The target is an Asp23/Gls24 family envelope stress response protein from Metamycoplasma salivarium, possibly just one domain of it. Its site pairs a helix with a neighbouring strand and the loops around them.

Target sequence: MEIEKLNEILISTIKTIAGIVEIRTINDEKLIVEYVKNNKSVVNIKLGIVLLTNAYAKTIVEELHQQISYCLAKLNIKIKVLDVYIKGTR

The binder is a nanobody, starting from this sequence: EVQLVESGGGLVQAGGSLRLFCAASGFKLDNKGFAWLRQAPGKRREWVALISNPHLRIYADSVKDRFTISRDNAKNTVSLQMNSLKPEDTAIYFCARYFFFDFDLWGQGTQVTVSS

Computed backbone of the complex, before any changes:
Amino acid sequence: MEIEKLNEILISTIKTIAGIVEIRTINDEKLIVEYVKNNKSVVNIKLGIVLLTNAYAKTIVEELHQQISYCLAKLNIKIKVLDVYIKGTR
Amino acid sequence: EVQLVESGGGLVQAGGSLRLFCAASGFKLDNKGFAWLRQAPGKRREWVALISNPHLRIYADSVKDRFTISRDNAKNTVSLQMNSLKPEDTAIYFCARYFFFDFDLWGQGTQVTVSS
């Protein structure tokens, strides 16, 4: 699957997660998705977000990880590493 | 009995690199979360990086693209690779275990000093 389509699917999913206020730009893109070397069924993801509150940052990010993992599993894609950068709150 | 011990701190020039290590003893890393935090003189302790499991890492924006947290369950260690160091990174760095909504086990810290 093309990276641009994966980006669209992931952004759509991330927007549904309670506690995430904004997806912050990384290198002029909202998130970075890359296939693992020579493996089109495994990806690495880098994502910047703004949270409603720091108090639940770990819980919100763990739900984020579960939701996008579930979404990608329907496409037979697994996440090797998800890196999340907390750009701020509100 | 159970403890975390940090090492790898020291004096480095700005732009340089250091790698910190956190050795766990008396328990296995398993599925537990771990973090690096730091405290500069006269400042509050702040978290820097957290690794929830081998697949999920969370970073403060101030260390984006410069620091990398990792874990090695076989060696029972957590590490922090610090690149492009700045004088503002000068602090005592602590390794901590994350349990529920708080850090329940702390190391004694290792000093990192970045000179211009």

Numbering is sequential along each chain, not by an antibody scheme. All structures and binding effects here are computed, not measured. Initially, the binder's CDR2 loop lies along the target's L82 to I86 strand and reaches the helix at V61, E62 and H65. Every swap is in the binder, and each candidate is built on the running best.

Following S52G/Y98Q, how does binding compare with the starting design's? S52 in CDR2 hydrogen-bonds to target E62, and Y98 in CDR3 rests on target K58.

Prediction: Binding is far worse, and no reliable pose emerges. Losing a hydroxyl and an aromatic ring together may leave the helix poorly held.

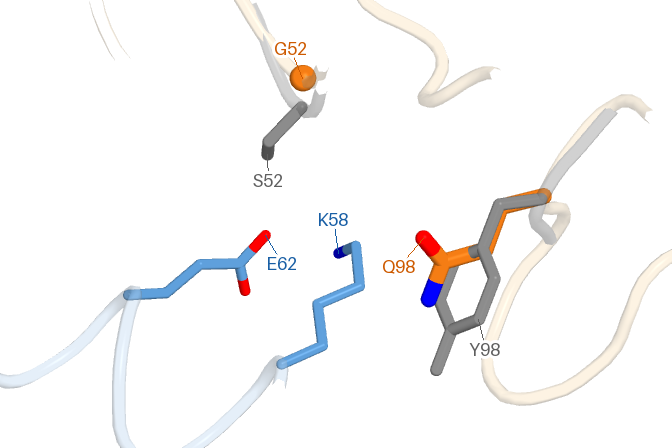
S52G/Y98Q near target K58 and E62, overlaid on the earlier pose, with old side chains gray, new ones orange and target residues blue. The close-ups each come from a single predicted structure, whose polar contacts are dashed; the discussion ignores those that don't recur across predictions.

Assume H55E/I58L/F101Y is introduced: does binding drop? H55 in CDR2 bonds to the backbone of target K80 and L82, I58 contacts target V61 and I86, and F101 in CDR3 grazes target T59.

Prediction: Yes, it drops. The pose is uncertain, so no single swap can be blamed.

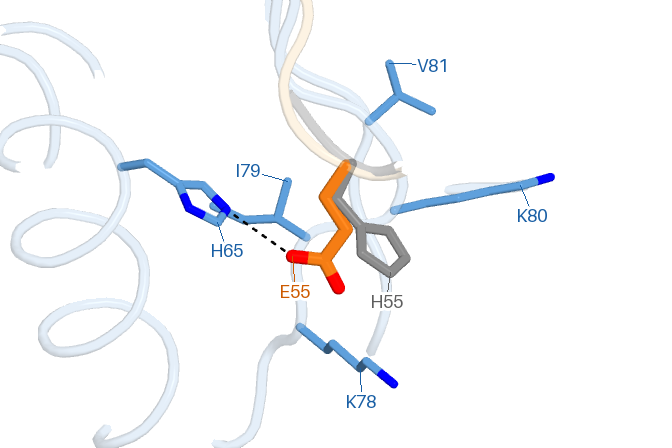
H55E near target H65, K80 and V81.

Is H55I/Y59S worth synthesizing for tighter binding? H55 holds the target backbone, while Y59 in CDR2 lies against target D83 and Y85 and pairs backbones with V84 and I86.

Prediction: No, it probably binds far worse. No dependable pose forms, perhaps because isoleucine cannot hydrogen-bond through its side chain and serine covers little of the strand.

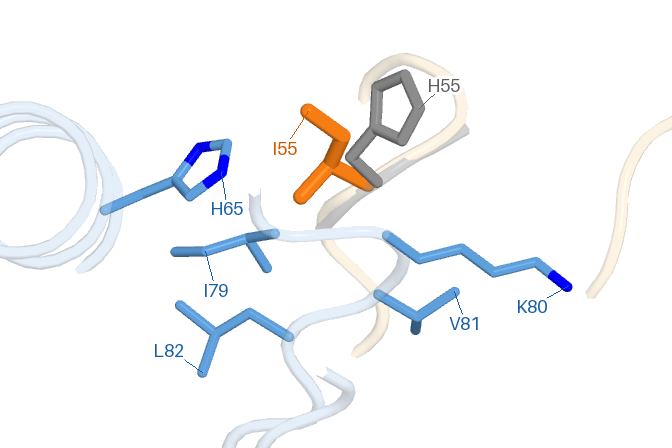
H55I near target K80 and L82, overlaid on the earlier pose.

Could S52T/R57K cost the binder some grip? S52 bonds to target E62; R57 in CDR2 pairs backbones with target L82 and V84 and forms a salt bridge with D83.

Prediction: Yes, the grip loosens, and the pose is unresolved. Both swaps keep their general chemistry, so shape or reach may matter.

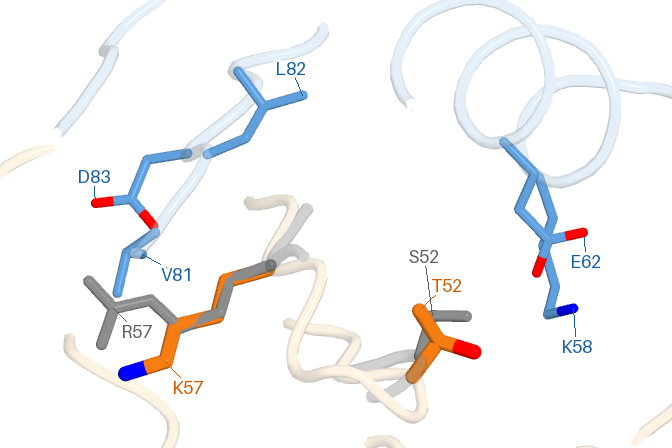
S52T/R57K near target E62 and D83, overlaid on the earlier pose.

What happens to binding with R57L/Y59K? Both old residues line the target strand and touch its D83.

Prediction: Binding decreases sharply, with no convincing pose. Leucine cannot form the salt bridge and lysine lacks tyrosine's flat face, either of which could weaken the pairing.

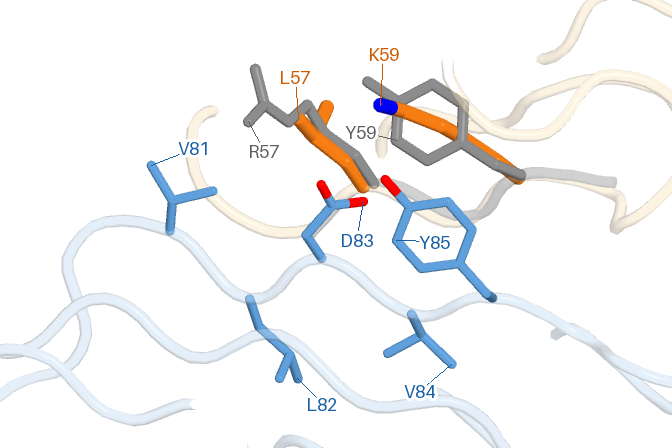
R57L/Y59K near target D83, V84 and Y85.

Following P54D/F101Y, how does the binder compare with the running best? P54 in CDR2 only brushes target K80 and V81, as F101 does target T59.

Prediction: It binds better and becomes the running best. D54 settles against target H65, Y101 against target T59, and binder F100 gains a backbone hydrogen bond to target K58. These helix contacts apparently outweigh two lost links, binder S52 to target E62 and framework D61 to target K87.

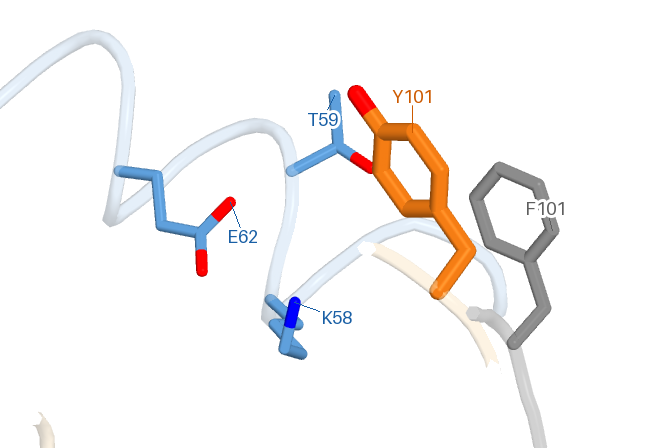
F101Y near target K58, T59 and E62.

Assume R57W/Y98E is introduced: does binding fall? R57 bridges to target D83, and Y98 leans on target K58.

Prediction: Yes, steeply, and the pose is uncertain. Glutamate might suit a lysine, but any such benefit seems too small to offset losing both the arginine and the tyrosine.

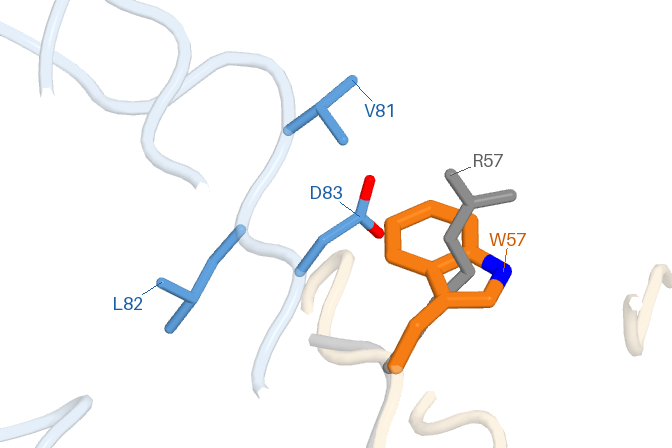
R57W near target V81, L82 and D83.

Is G33S/S52I/I58L worth making for tighter binding? G33 in CDR1 and S52 now have no steady contact, while I58 touches target V61 and I86.

Prediction: Yes, it likely binds better, and it is carried forward. I52 lies against target K58 and E62, L58 adds target V84, and S33 skims target K58. The binder's D61 regains its salt bridge, though F100 loses its bond. Fuller nonpolar packing is a plausible reason, since even charged target side chains have hydrocarbon stems.

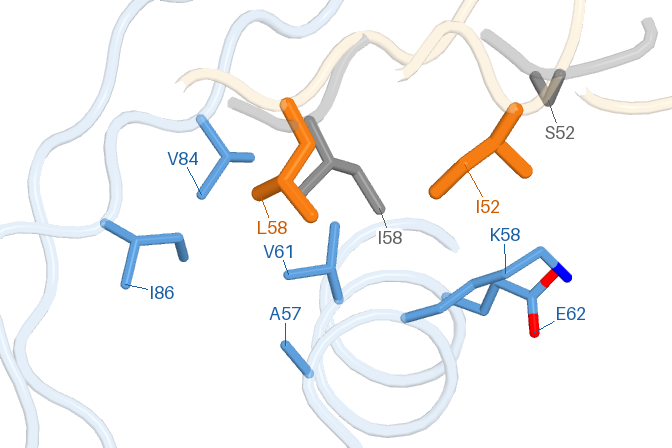
S52I/I58L near target K58, V61, E62, V84 and I86.

Could S33R/R57Y weaken the grip? S33 grazes target K58, while R57 runs along target V81, L82 and V84 and bridges to D83.

Prediction: Yes, the grip loosens greatly, leaving no trustworthy pose. The swaps remove a positive charge beside an aspartate and add one near a lysine, and both may hurt.

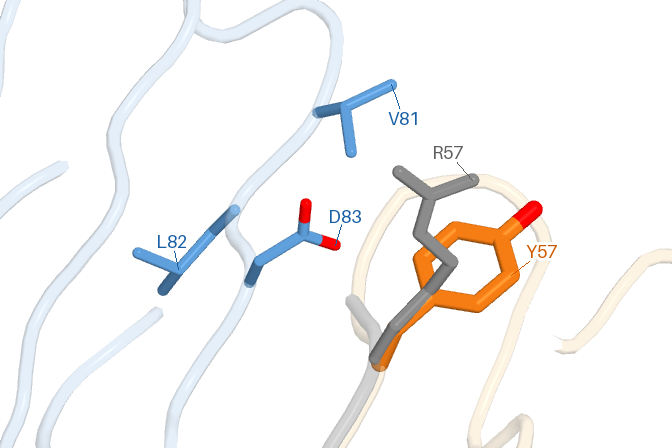
R57Y near target V81, L82 and D83.

What happens to binding with H55E/D102R? H55 bonds to the backbone of target K80 and L82; D102 in CDR3 has no lasting contact.

Prediction: Binding stays about level, and the running best stands. E55 keeps the L82 pairing and trades the K80 bond for one to target H65, possibly an even exchange here. R102 stays clear of the target.

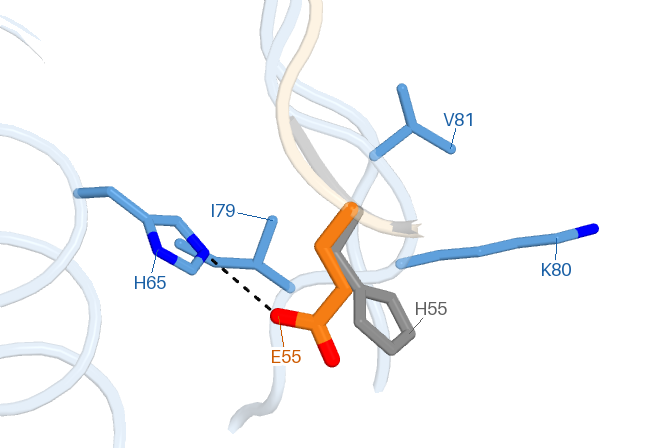
H55E near target H65 and K80.

Following Y59L/Y98F/Y101L, how does the binder compare? Y59 covers target D83 and Y85, Y98 meets target K58, and Y101 now hydrogen-bonds to target T59.

Prediction: It binds worse. L59 and F98 keep the same partners, while L101 loses contact. The cost could lie in that lost bond or in a poorer fit at the other two positions.

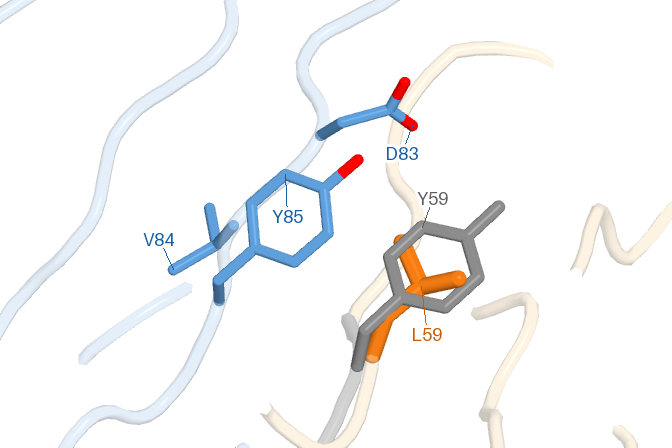
Y59L near target D83, V84 and Y85.

Assume L50Y/Y101E is introduced: does binding drop? L50 in CDR2 makes no steady contact, and Y101 bonds to target T59.

Prediction: No, it rises, giving a new running best. Y50 lies against target K58, while E101 has no steady partner, so the T59 bond appears dispensable. Binder L58 gains target A57, and framework D61 and D65 pack against target I86 and Y85, although D61 loses its salt bridge. A ring against the lysine's stem may help, but neither swap is tested alone.

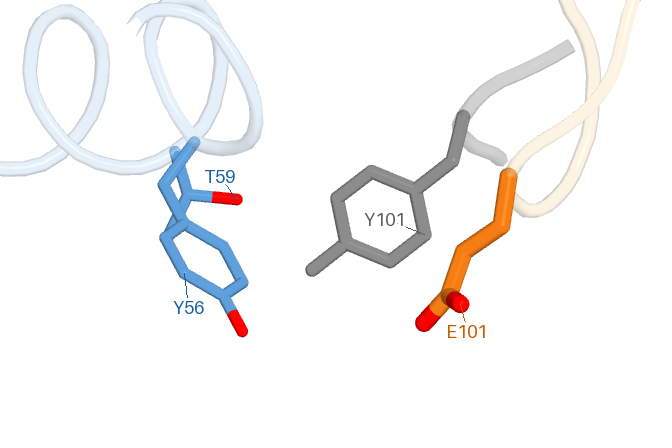
Y101E near target Y56 and T59.

Is H55E/F99A/E101Y worth synthesizing? H55 holds the backbone of target K80 and L82, while F99 and E101 in CDR3 have no regular partners.

Prediction: No, it probably binds far worse. E55 again turns to target H65, and neither A99 nor Y101 engages. Packing by binder L58 on target A57, D61 on I86 and D65 on Y85 disappears, hinting at a shifted fit that other framework gains do not repay.

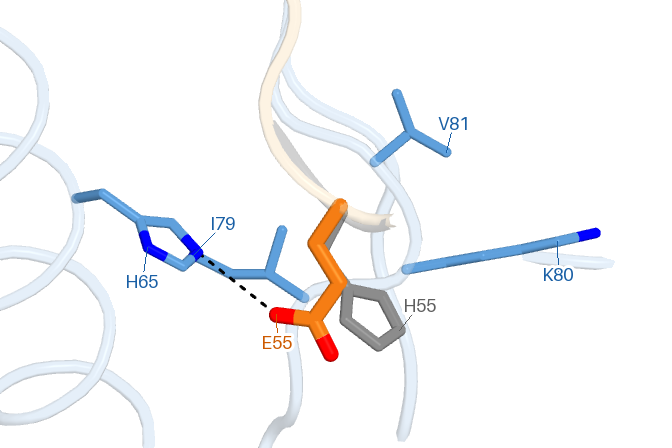
H55E close to target H65, I79 and K80.

Could H55E/E101Y, with F99 left in place, cost some grip? Again H55 bonds to the target backbone and E101 is free.

Prediction: Yes, the grip loosens greatly, so the drop does not require F99A. E55 exchanges target K80 for H65, Y101 only brushes target T59, and binder D61 leaves target I86. Since E55 is tolerated in an earlier design, its effect may depend on context, or E101 may matter indirectly.

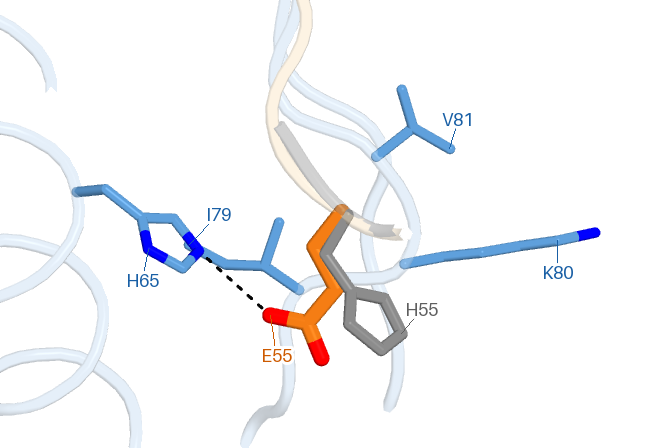
H55E with target H65, K80 and V81.

What happens to binding with L56Y/L58S? L56 in CDR2 nestles among target V61, E62, H65 and L82, and L58 among target A57, V61, V84 and I86.

Prediction: Binding decreases steeply, with no credible pose. Both leucines fill the largely nonpolar seam between helix and strand, where tyrosine may be too bulky and serine too small and polar.

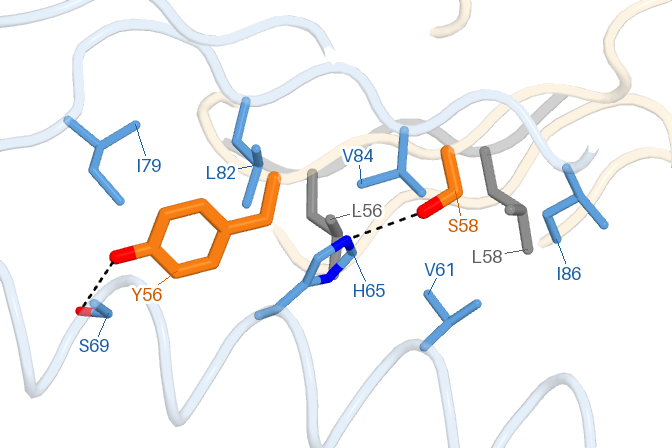
L56Y/L58S near target V61, H65, L82, V84 and I86.

Following N31D/H55E/D102R, how does the binder compare? Of these positions only H55 steadily touches the target, at K80 and L82; N31 sits in CDR1.

Prediction: It binds far worse. E55 bonds to target H65, D31 and R102 make no contact, and the binder's L58, D61 and D65 lose some packing. H55E/D102R is neutral earlier, so N31D or the changed background may be responsible; the contacts do not settle which.

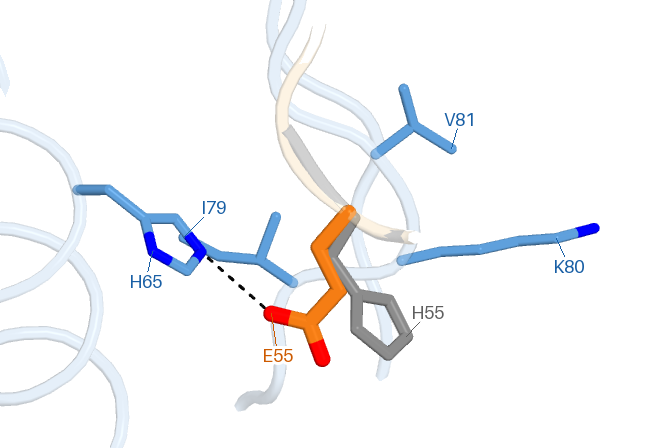
H55E beside target H65, I79 and K80.

Assume S33Y/H55F/Y59F is introduced: does binding decline? S33 skims target K58, H55 bonds to target K80 and L82, and Y59 lies on target D83 and Y85.

Prediction: Yes, markedly. Y33 gains packing on target K58 and a hydrogen bond to E62, and F59 keeps its partners, but F55 loses the K80 bond. That loss, with reduced packing by binder L58 and D61, may outweigh the additions.

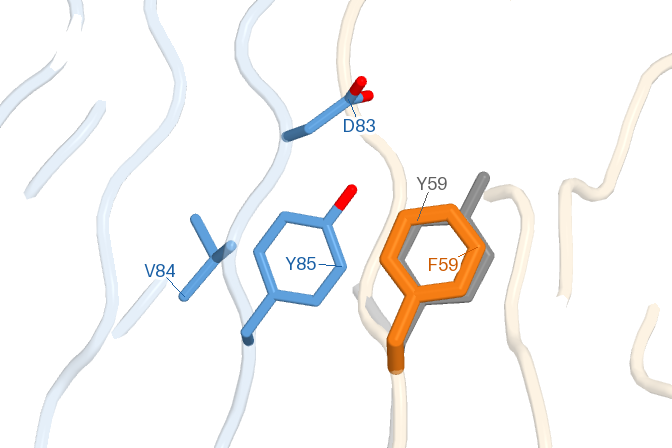
Y59F near target D83, V84 and Y85.

Is H55G/R57L/L58I worth making for tighter binding? H55 bonds to target K80, R57 bridges to target D83, and L58 spans target A57, V61, V84 and I86.

Prediction: No, it probably binds far worse. The backbone pairing survives and L57 touches target V81, but the K80 bond and D83 salt bridge vanish, and I58 reaches only target V61 and I86. Strand pairing apparently needs side chains to support it.

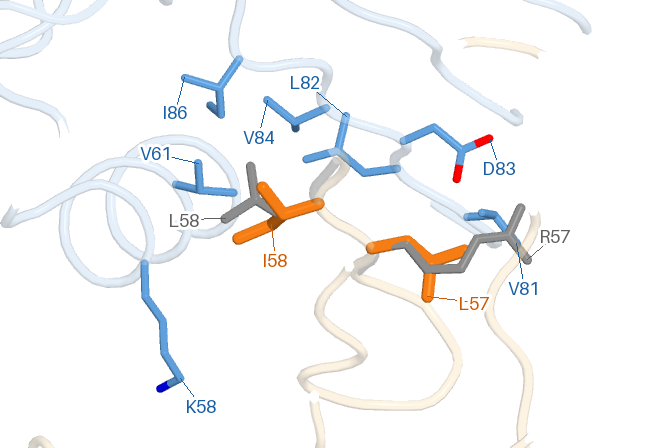
R57L/L58I near target V61, V81, D83, V84 and I86.

The best design overall carries G33S/L50Y/S52I/P54D/I58L/F101E and is predicted to bind far better than the start, with a confidently modelled interface.

Final sequence: EVQLVESGGGLVQAGGSLRLFCAASGFKLDNKSFAWLRQAPGKRREWVAYIINDHLRLYADSVKDRFTISRDNAKNTVSLQMNSLKPEDTAIYFCARYFFEDFDLWGQGTQVTVSS

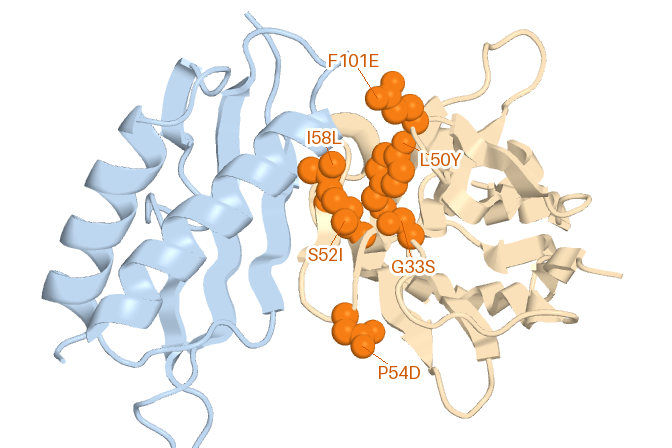
The whole final complex, with the target pale blue, the binder pale orange and side chains that differ from the start as orange spheres.

What does this target want from a binder? Because swaps come in groups, individual roles remain inferences. The predictions favor a CDR2 that pairs backbones with target L82, V84 and I86, supported by histidine at binder position 55 for target K80, arginine at 57 for target D83 and tyrosine at 59 for target Y85. They favor leucines at 56 and 58 in the seam around target V61, and broad side chains, the binder's Y50, I52 and Y98, around target K58. Framework D61 and D65 complete the interface at target Y85 to K87.

They argue against replacing binder R57 or Y59, since every candidate doing so is predicted to bind worse, and against pairing a bulky residue at 56 with a small polar one at 58. Glutamate at 55 brings no predicted gain in any combination tried, and an extra hydrogen bond seems a poor trade for disturbing the fit along the strand.